# Side-chain swaps in a minibinder for a staphylococcal HipB-like protein

The target was a HipB-like helix-turn-helix protein from Staphylococcus, possibly a single domain of it.

Target sequence: MEYINEIIATNLRKIRNQKRMSLDDLSKLTSVSKAVLFQIEKGTTNPTISTLWKIAEGLNIPLSNIIHKRKSVTIVRKDETIPLNDNSNNVKIYSHIPCYRNLEIFDIVLNKDGVLESNGHDIGAEELVFIKVGKVKVTIENEEFILTENEILRFDSNVSHSYENIGSEECIVMIVNHLVSL

Starting binder sequence: SKRRIIAEADVDNDRESQLKYLNQAVVFARFIFKARNLTVEQTDDEIVITHDDDEMIVRLRRKRR

Backbone model:
Amino acid sequence: MEYINEIIATNLRKIRNQKRMSLDDLSKLTSVSKAVLFQIEKGTTNPTISTLWKIAEGLNIPLSNIIHKRKSVTIVRKDETIPLNDNSNNVKIYSHIPCYRNLEIFDIVLNKDGVLESNGHDIGAEELVFIKVGKVKVTIENEEFILTENEILRFDSNVSHSYENIGSEECIVMIVNHLVSL
Amino acid sequence: SKRRIIAEADVDNDRESQLKYLNQAVVFARFIFKARNLTVEQTDDEIVITHDDDEMIVRLRRKRR
Repeated sequence: MEYINEIIATNLRKIRNQKRMSLDDLSKLTSVSKAVLFQIEKGTTNPTISTLWKIAEGLNIPLSNIIHKRKSVTIVRKDETIPLNDNSNNVKIYSHIPCYRNLEIFDIVLNKDGVLESNGHDIGAEELVFIKVGKVKVTIENEEFILTENEILRFDSNVSHSYENIGSEECIVMIVNHLVSL
Repeated sequence: SKRRIIAEADVDNDRESQLKYLNQAVVFARFIFKARNLTVEQTDDEIVITHDDDEMIVRLRRKRR
């Protein structure tokens, strides 16, 4: 039995019991067969990310709640996060906290001409933006805000918004998303 | 439809590390797409994260020998 399969099994049993659901209830909610769910909860199978995603989406929880052991203390060390690269938008993304208790923390590196666009989140979501390096234009619906190093913006993030590097040098923006579950 | 490659994952890595990295990609996609309606599918060569007509791709890299 792989250690990760035990973590997944334990997390799924806990979540299902907390929500007072049978395996049949969960099967209907997720479109994952009852037999597969049973094997996952016994720790006897290696579920694919596609299967785990269906479970998380049906439960309306972050996938992180299923695949990570919850810790009272977490440290993300320098260079621990492997970045995603969206080269077509000149953006590099460090997903440091990829959702924990409805919080997400990113460092976003905007190269020259870099733009990051988001369609927004559910009502009640909020976004905190800290400019670590450079000058960034933040557009929220039809309003523009220009922020420079060490400035902080907080906004209700249930609307479309974007971040644009308006300088010639690299920008680094830390974003904290506080999401609403359910 | 737009396809954009946002990452590569080494499929020879341990499974825990692979799941964590793929989760980071899914979380980013959700941040971009307002993403209650994401589809996450795996082929032999790719994890495809889809919302409407847009796709974000994690390429799966294999050792040849």

All structures and outcomes here were computed rather than measured, with each effect judged from a predicted interface.

## L19F+Y21W

Enlarging these two residues on the binder's first helix was predicted to weaken binding. F19 kept leucine's contacts with target I49 and L52 and added I4, I8 and I67. W21 still lay against target I82 and L84 but lost tyrosine's hydrogen bond to the P83 backbone. The extra bulk may have strained the fit.

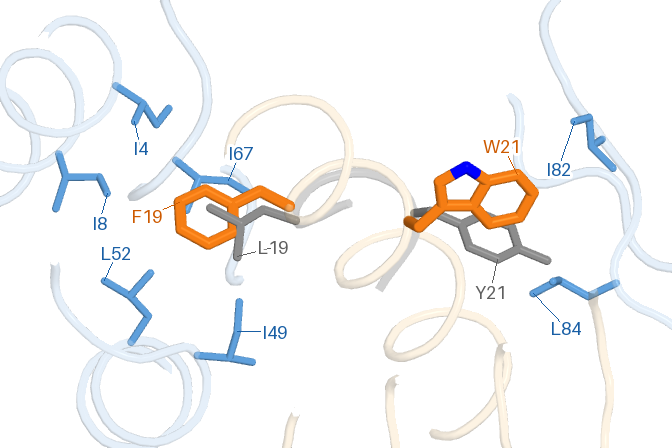
L19F+Y21W near target I49, L52, I82 and L84, with old side chains gray, new ones orange and target residues blue. In every panel, a dashed line is a polar contact in that particular model; the discussion ignores those that don't recur across predictions.

## R15L+L19I+R36N

Predicted affinity fell with these swaps, and the starting sequence remained the parent. L15 could not make arginine's hydrogen bonds to target N5 and the P47 backbone, while I19 traded target I49 for I67. The short, neutral N36 gave up a salt bridge to target D122 and a hydrogen bond to N60.

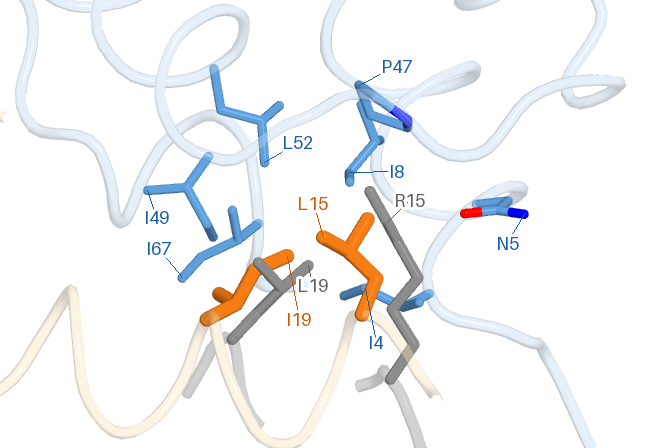
R15L+L19I near target N5, P47, I49, L52 and I67.

## R15M+A25F+K34L

This design was computed to be unfavorable. M15 rested against target I4, N46 and P47 without arginine's hydrogen bonds. F25, despite its size, only grazed target L84, as alanine had. L34 pressed more closely than lysine on the target's N119–H121 loop, a polar stretch that may offer leucine little reward.

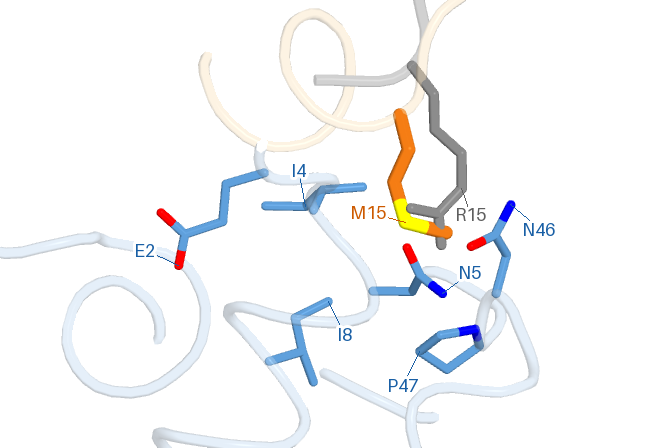
R15M near target I4, N5, N46 and P47.

## R15F+V27T

Predicted affinity was essentially unchanged, and the parent sequence was kept. F15 lost arginine's hydrogen bonds but still covered target N46 and P47. T27, shaped much like valine, preserved the contacts with target P98, E104 and F106. Arginine's bonds at position 15 thus seemed dispensable here, unless T27 offset their loss.

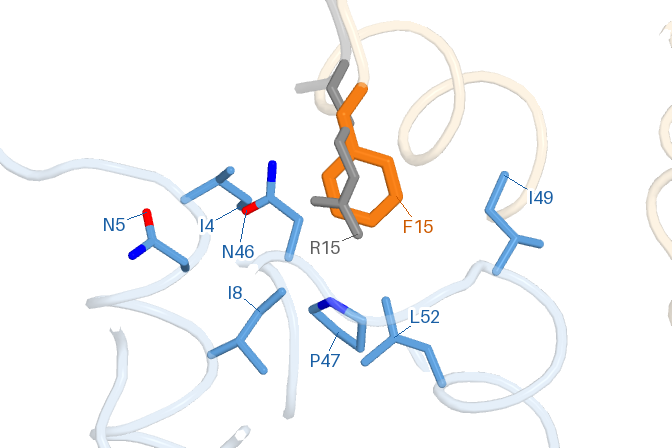
R15F near target N5, N46 and P47.

## R15K+I32M

The pair was expected to reduce affinity. K15 kept the charge and the bond to the target's P47 backbone, and bonded to N46 instead of N5. M32 touched target D86, abandoning isoleucine's contact with L116 and its backbone hydrogen bond to N119. Binder F31 also lost target H121 and E127, suggesting that the end of the helix had shifted.

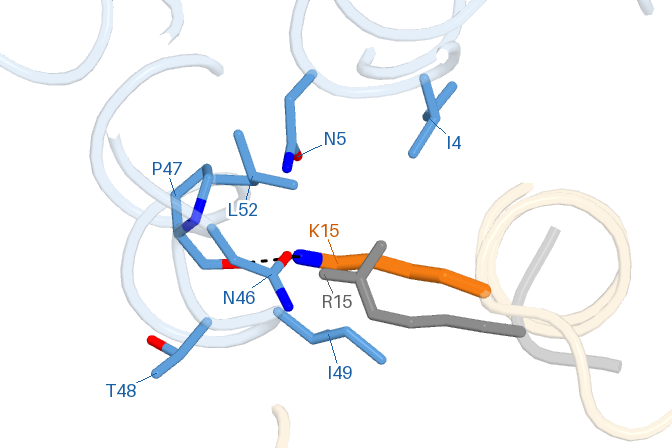
R15K near target N5, N46 and P47.

## A7L+E8T+N23A

Together these swaps were predicted to strengthen binding, and the design became the parent sequence. On the binder's first strand, L7 lay across target L84 and D86, where alanine had hardly reached L84. Position 8, formerly without a lasting contact, now hydrogen-bonded through its backbone to target N85, taking over from binder I6. Threonine favors strands and may have supported this pairing. In the helix, A23 kept target L63 but lost asparagine's contacts with S64 and I67.

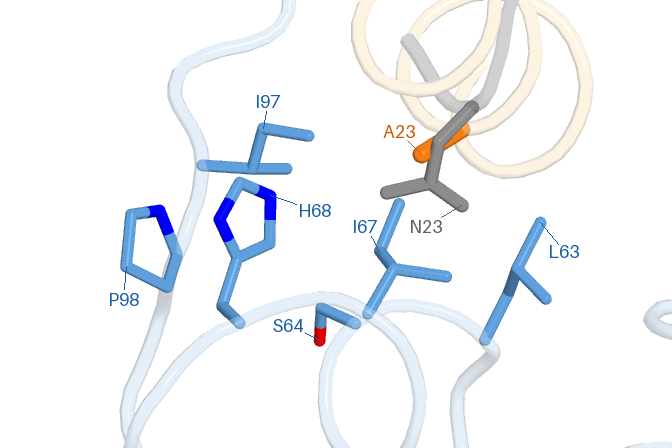
N23A near target L63, S64 and I67.

## I32A+K34G

Predicted affinity rose again, and both swaps were carried forward. At the helix end, A32 lost contact with target L116 but retained the backbone hydrogen bond to N119. G34, like lysine, only skimmed the neighboring target loop. Binder R3 gained a salt bridge to target E117, and binder D54 a hydrogen bond to N119. Smaller residues may have let this region settle against the target.

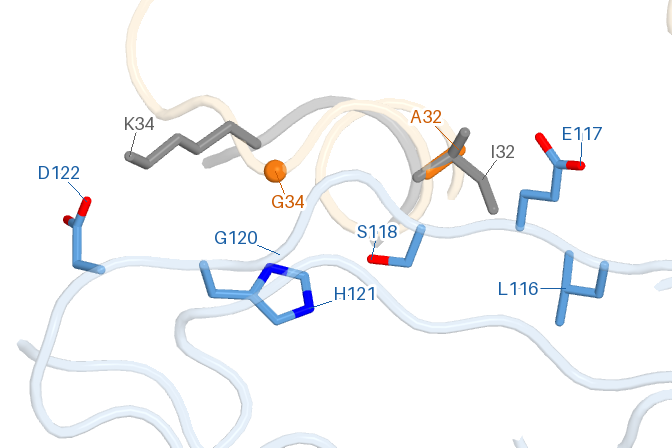
I32A+K34G near target L116, G120, H121 and D122.

## R3S+R15F+L19Q

Predicted affinity fell sharply relative to the new parent sequence. S3, near the binder's N-terminus, lost all of arginine's interactions with target E117 and N119. F15 gave up hydrogen bonds and a salt bridge to target E2. Polar Q19 scarcely reached target I49 and L52, a hydrophobic patch that had suited leucine. Since R15F had been tolerated in an earlier design, the other swaps were the likelier causes.

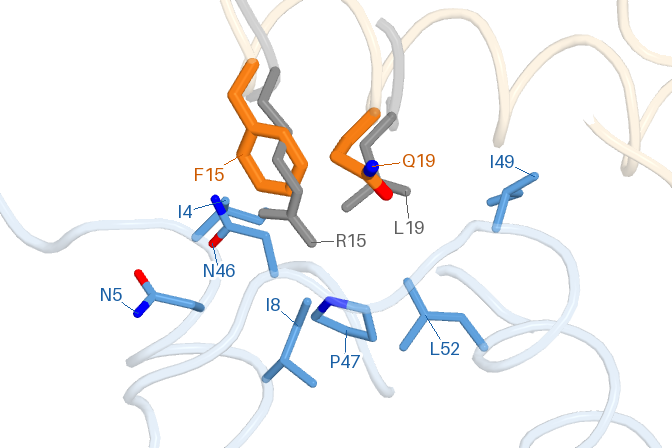
R15F+L19Q near target I4, N46, I49 and L52.

## R3A+Q24M+G34M

This combination was computed to be unfavorable. A3, like serine, could not replace arginine at target E117 and N119. In mid-helix, M24 kept glutamine's contact with target S95 and added T81 and a backbone hydrogen bond to S95. M34 merely brushed target D122, and binder F33 lost its backbone bond to N119. The losses around N119 plausibly outweighed the gains.

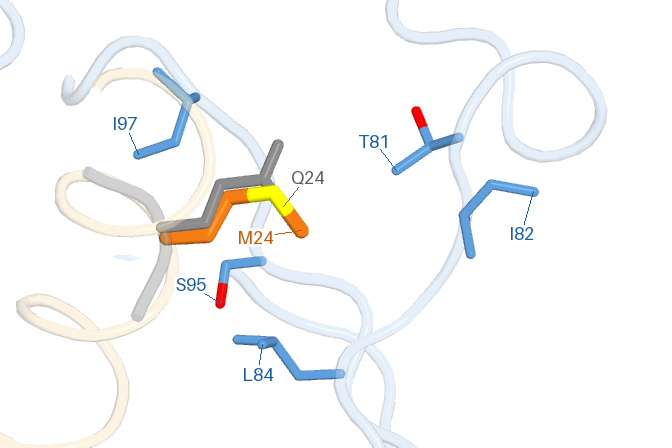
Q24M near target T81 and S95.

## Q24H+A32L+R36Y

Predicted affinity was lower with these swaps, despite added packing. H24 extended from target S95 to L84, I93 and Y94, and L32 recovered the L116 contact that alanine lacked. Y36, however, replaced the salt bridge to target D122 and the hydrogen bond to N60 with glancing contacts. Binder R3 also lost its salt bridge to target E117, so weaker charge pairing was a possible cause.

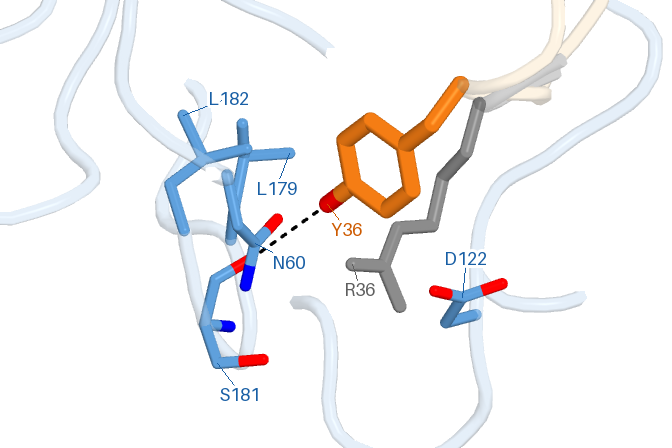
R36Y near target N60, D122 and L179.

## F28W+G34N+R36M

This design was expected to reduce affinity greatly. W28 occupied phenylalanine's site among target I93, F106 and L116 and also reached I108. N34 added hydrogen bonds to the target backbone at G120 and H121, whereas uncharged M36 forfeited the D122 salt bridge. Binder L19 and V27 lost contact with target L52 and E104, respectively, hinting that the larger ring had displaced the helix.

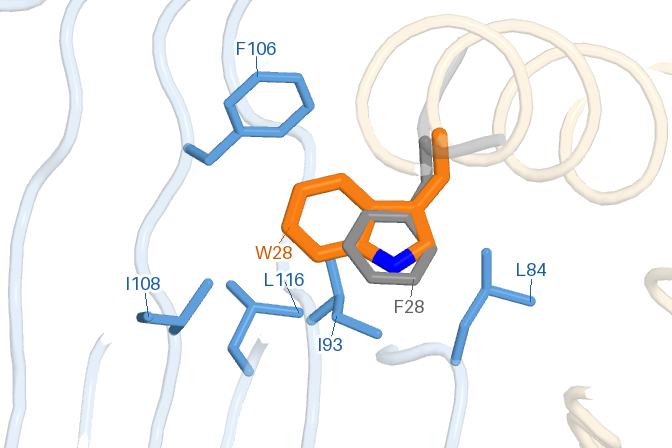
F28W near target I93, F106, I108 and L116.

## A25N+F31V

Predicted affinity dropped steeply. F31, late in the binder helix, had spread over target F106, L116, S118 and I175. Valine kept only the F106 contact and the backbone bond to S118. N25 also engaged target L84 less well than alanine had. Loss of the ring from a largely hydrophobic site was the most likely explanation, although it was not tested alone.

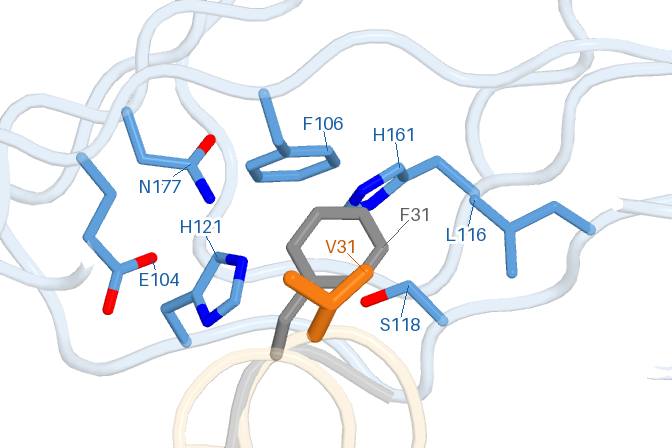
F31V near target F106, L116 and S118.

## F28M+A32D

These swaps were predicted to weaken binding. Flexible M28 still met target I93 and F106 but missed L116, which the phenylalanine ring had reached. D32 retained alanine's backbone bond to target N119 while bringing a negative charge near E117. Repulsion may have contributed, and binder R3 also lost some of its hold on that glutamate.

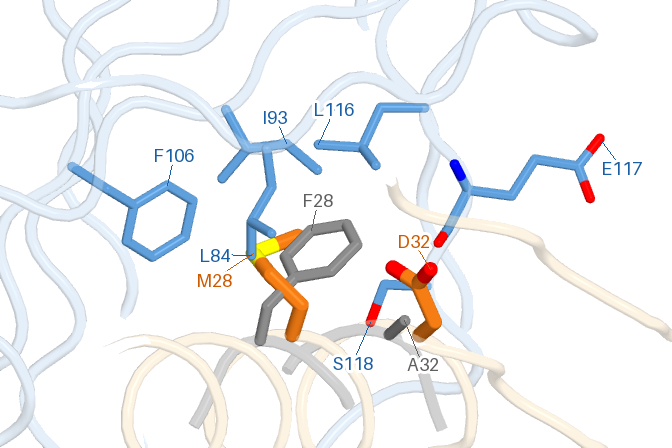
F28M+A32D near target I93, F106, L116 and E117.

## V26A+L38S

Shrinking these residues was computed to be unfavorable. Helix residue 26 and loop residue 38 both still touched target W53, and S38 added a backbone hydrogen bond to E57. Alanine and serine offer less nonpolar surface than valine and leucine, so they probably covered the tryptophan ring less well.

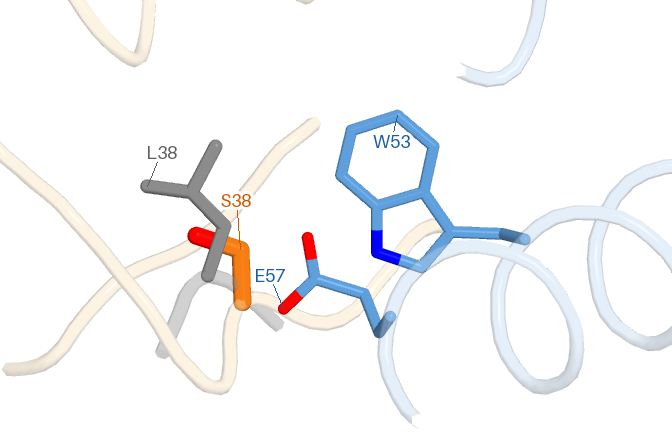
L38S near target W53 and E57.

## G34N+V40Y

Predicted affinity stayed about level, and the parent sequence was retained. N34 made no lasting target contact this time, where glycine had made faint ones. Y40, on the binder's second strand, lay against target W53 as valine had but lost the backbone bond to S50. The result suggested that G34N alone did not explain the earlier large decline.

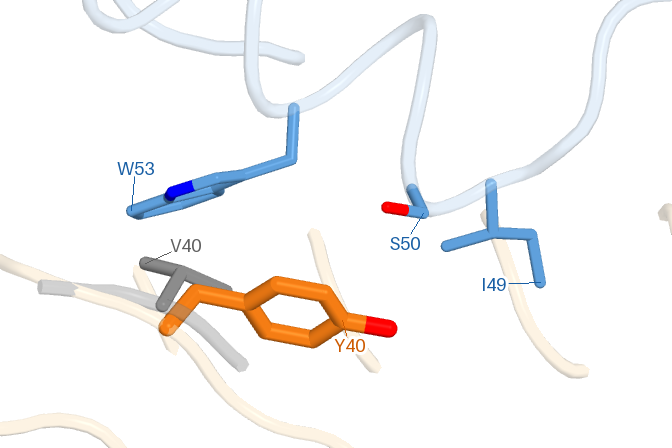
V40Y near target S50 and W53.

## Y21L+L22F+V40P

This design was expected to enhance affinity and replaced the parent sequence. L21 preserved tyrosine's contact with target I82, while F22 kept I49 and added L63, bridging these hydrophobic residues. P40 stayed against target W53 without valine's backbone bond to S50. Binder K20 gained contact with target I82 and a hydrogen bond to the E80 backbone. Better hydrophobic fit may have helped, but no swap could be credited individually.

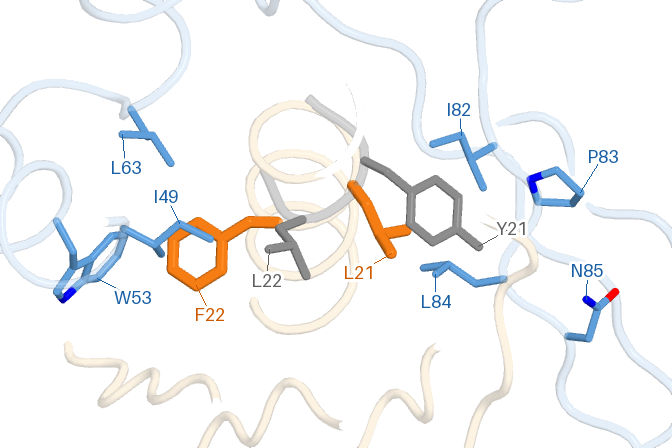
Y21L+L22F near target I49, L63 and I82.

## The resulting binder

The best design combined A7L+E8T+Y21L+L22F+N23A+I32A+K34G+V40P. Its predicted affinity was far higher than that of the starting binder, and its interface was modelled with confidence.

Final binder sequence: SKRRIILTADVDNDRESQLKLFAQAVVFARFAFGARNLTPEQTDDEIVITHDDDEMIVRLRRKRR

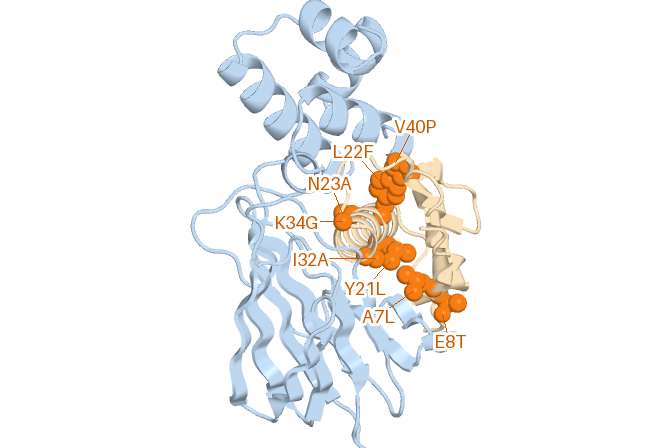
The final complex, with the target pale blue, the binder pale orange and side chains that differ from the start as orange spheres.

## What the predictions favored for this target

Because swaps always came in groups, these preferences were inferences. The predictions favored a hydrophobic helix face with well-matched side-chain sizes. Binder F28 and F31 covered the target sheet around I93, F106, L116 and I175. Binder L19 and F22 met target I49, L52 and L63, binder L21 met I82, and binder V26 and P40 met W53. On the first strand, binder L7 and T8 supplied packing and backbone bonds along target L84–D86.

Around this core, the predictions favored arginine at binder positions 3 and 36, facing target E117 and D122. Binder R30 paired with target E104, although it was never varied. Small residues suited binder positions 23, 32 and 34, and positions 15 and 40 appeared to accept more than one kind of side chain.

The changes to avoid were those found only in designs with lower predicted affinity: removing R3 or R36, replacing L19, resizing F28, shrinking F31 or the V26 and L38 pair, and placing a bulky or acidic residue at binder position 32. Additional contacts alone did not reliably raise predicted affinity.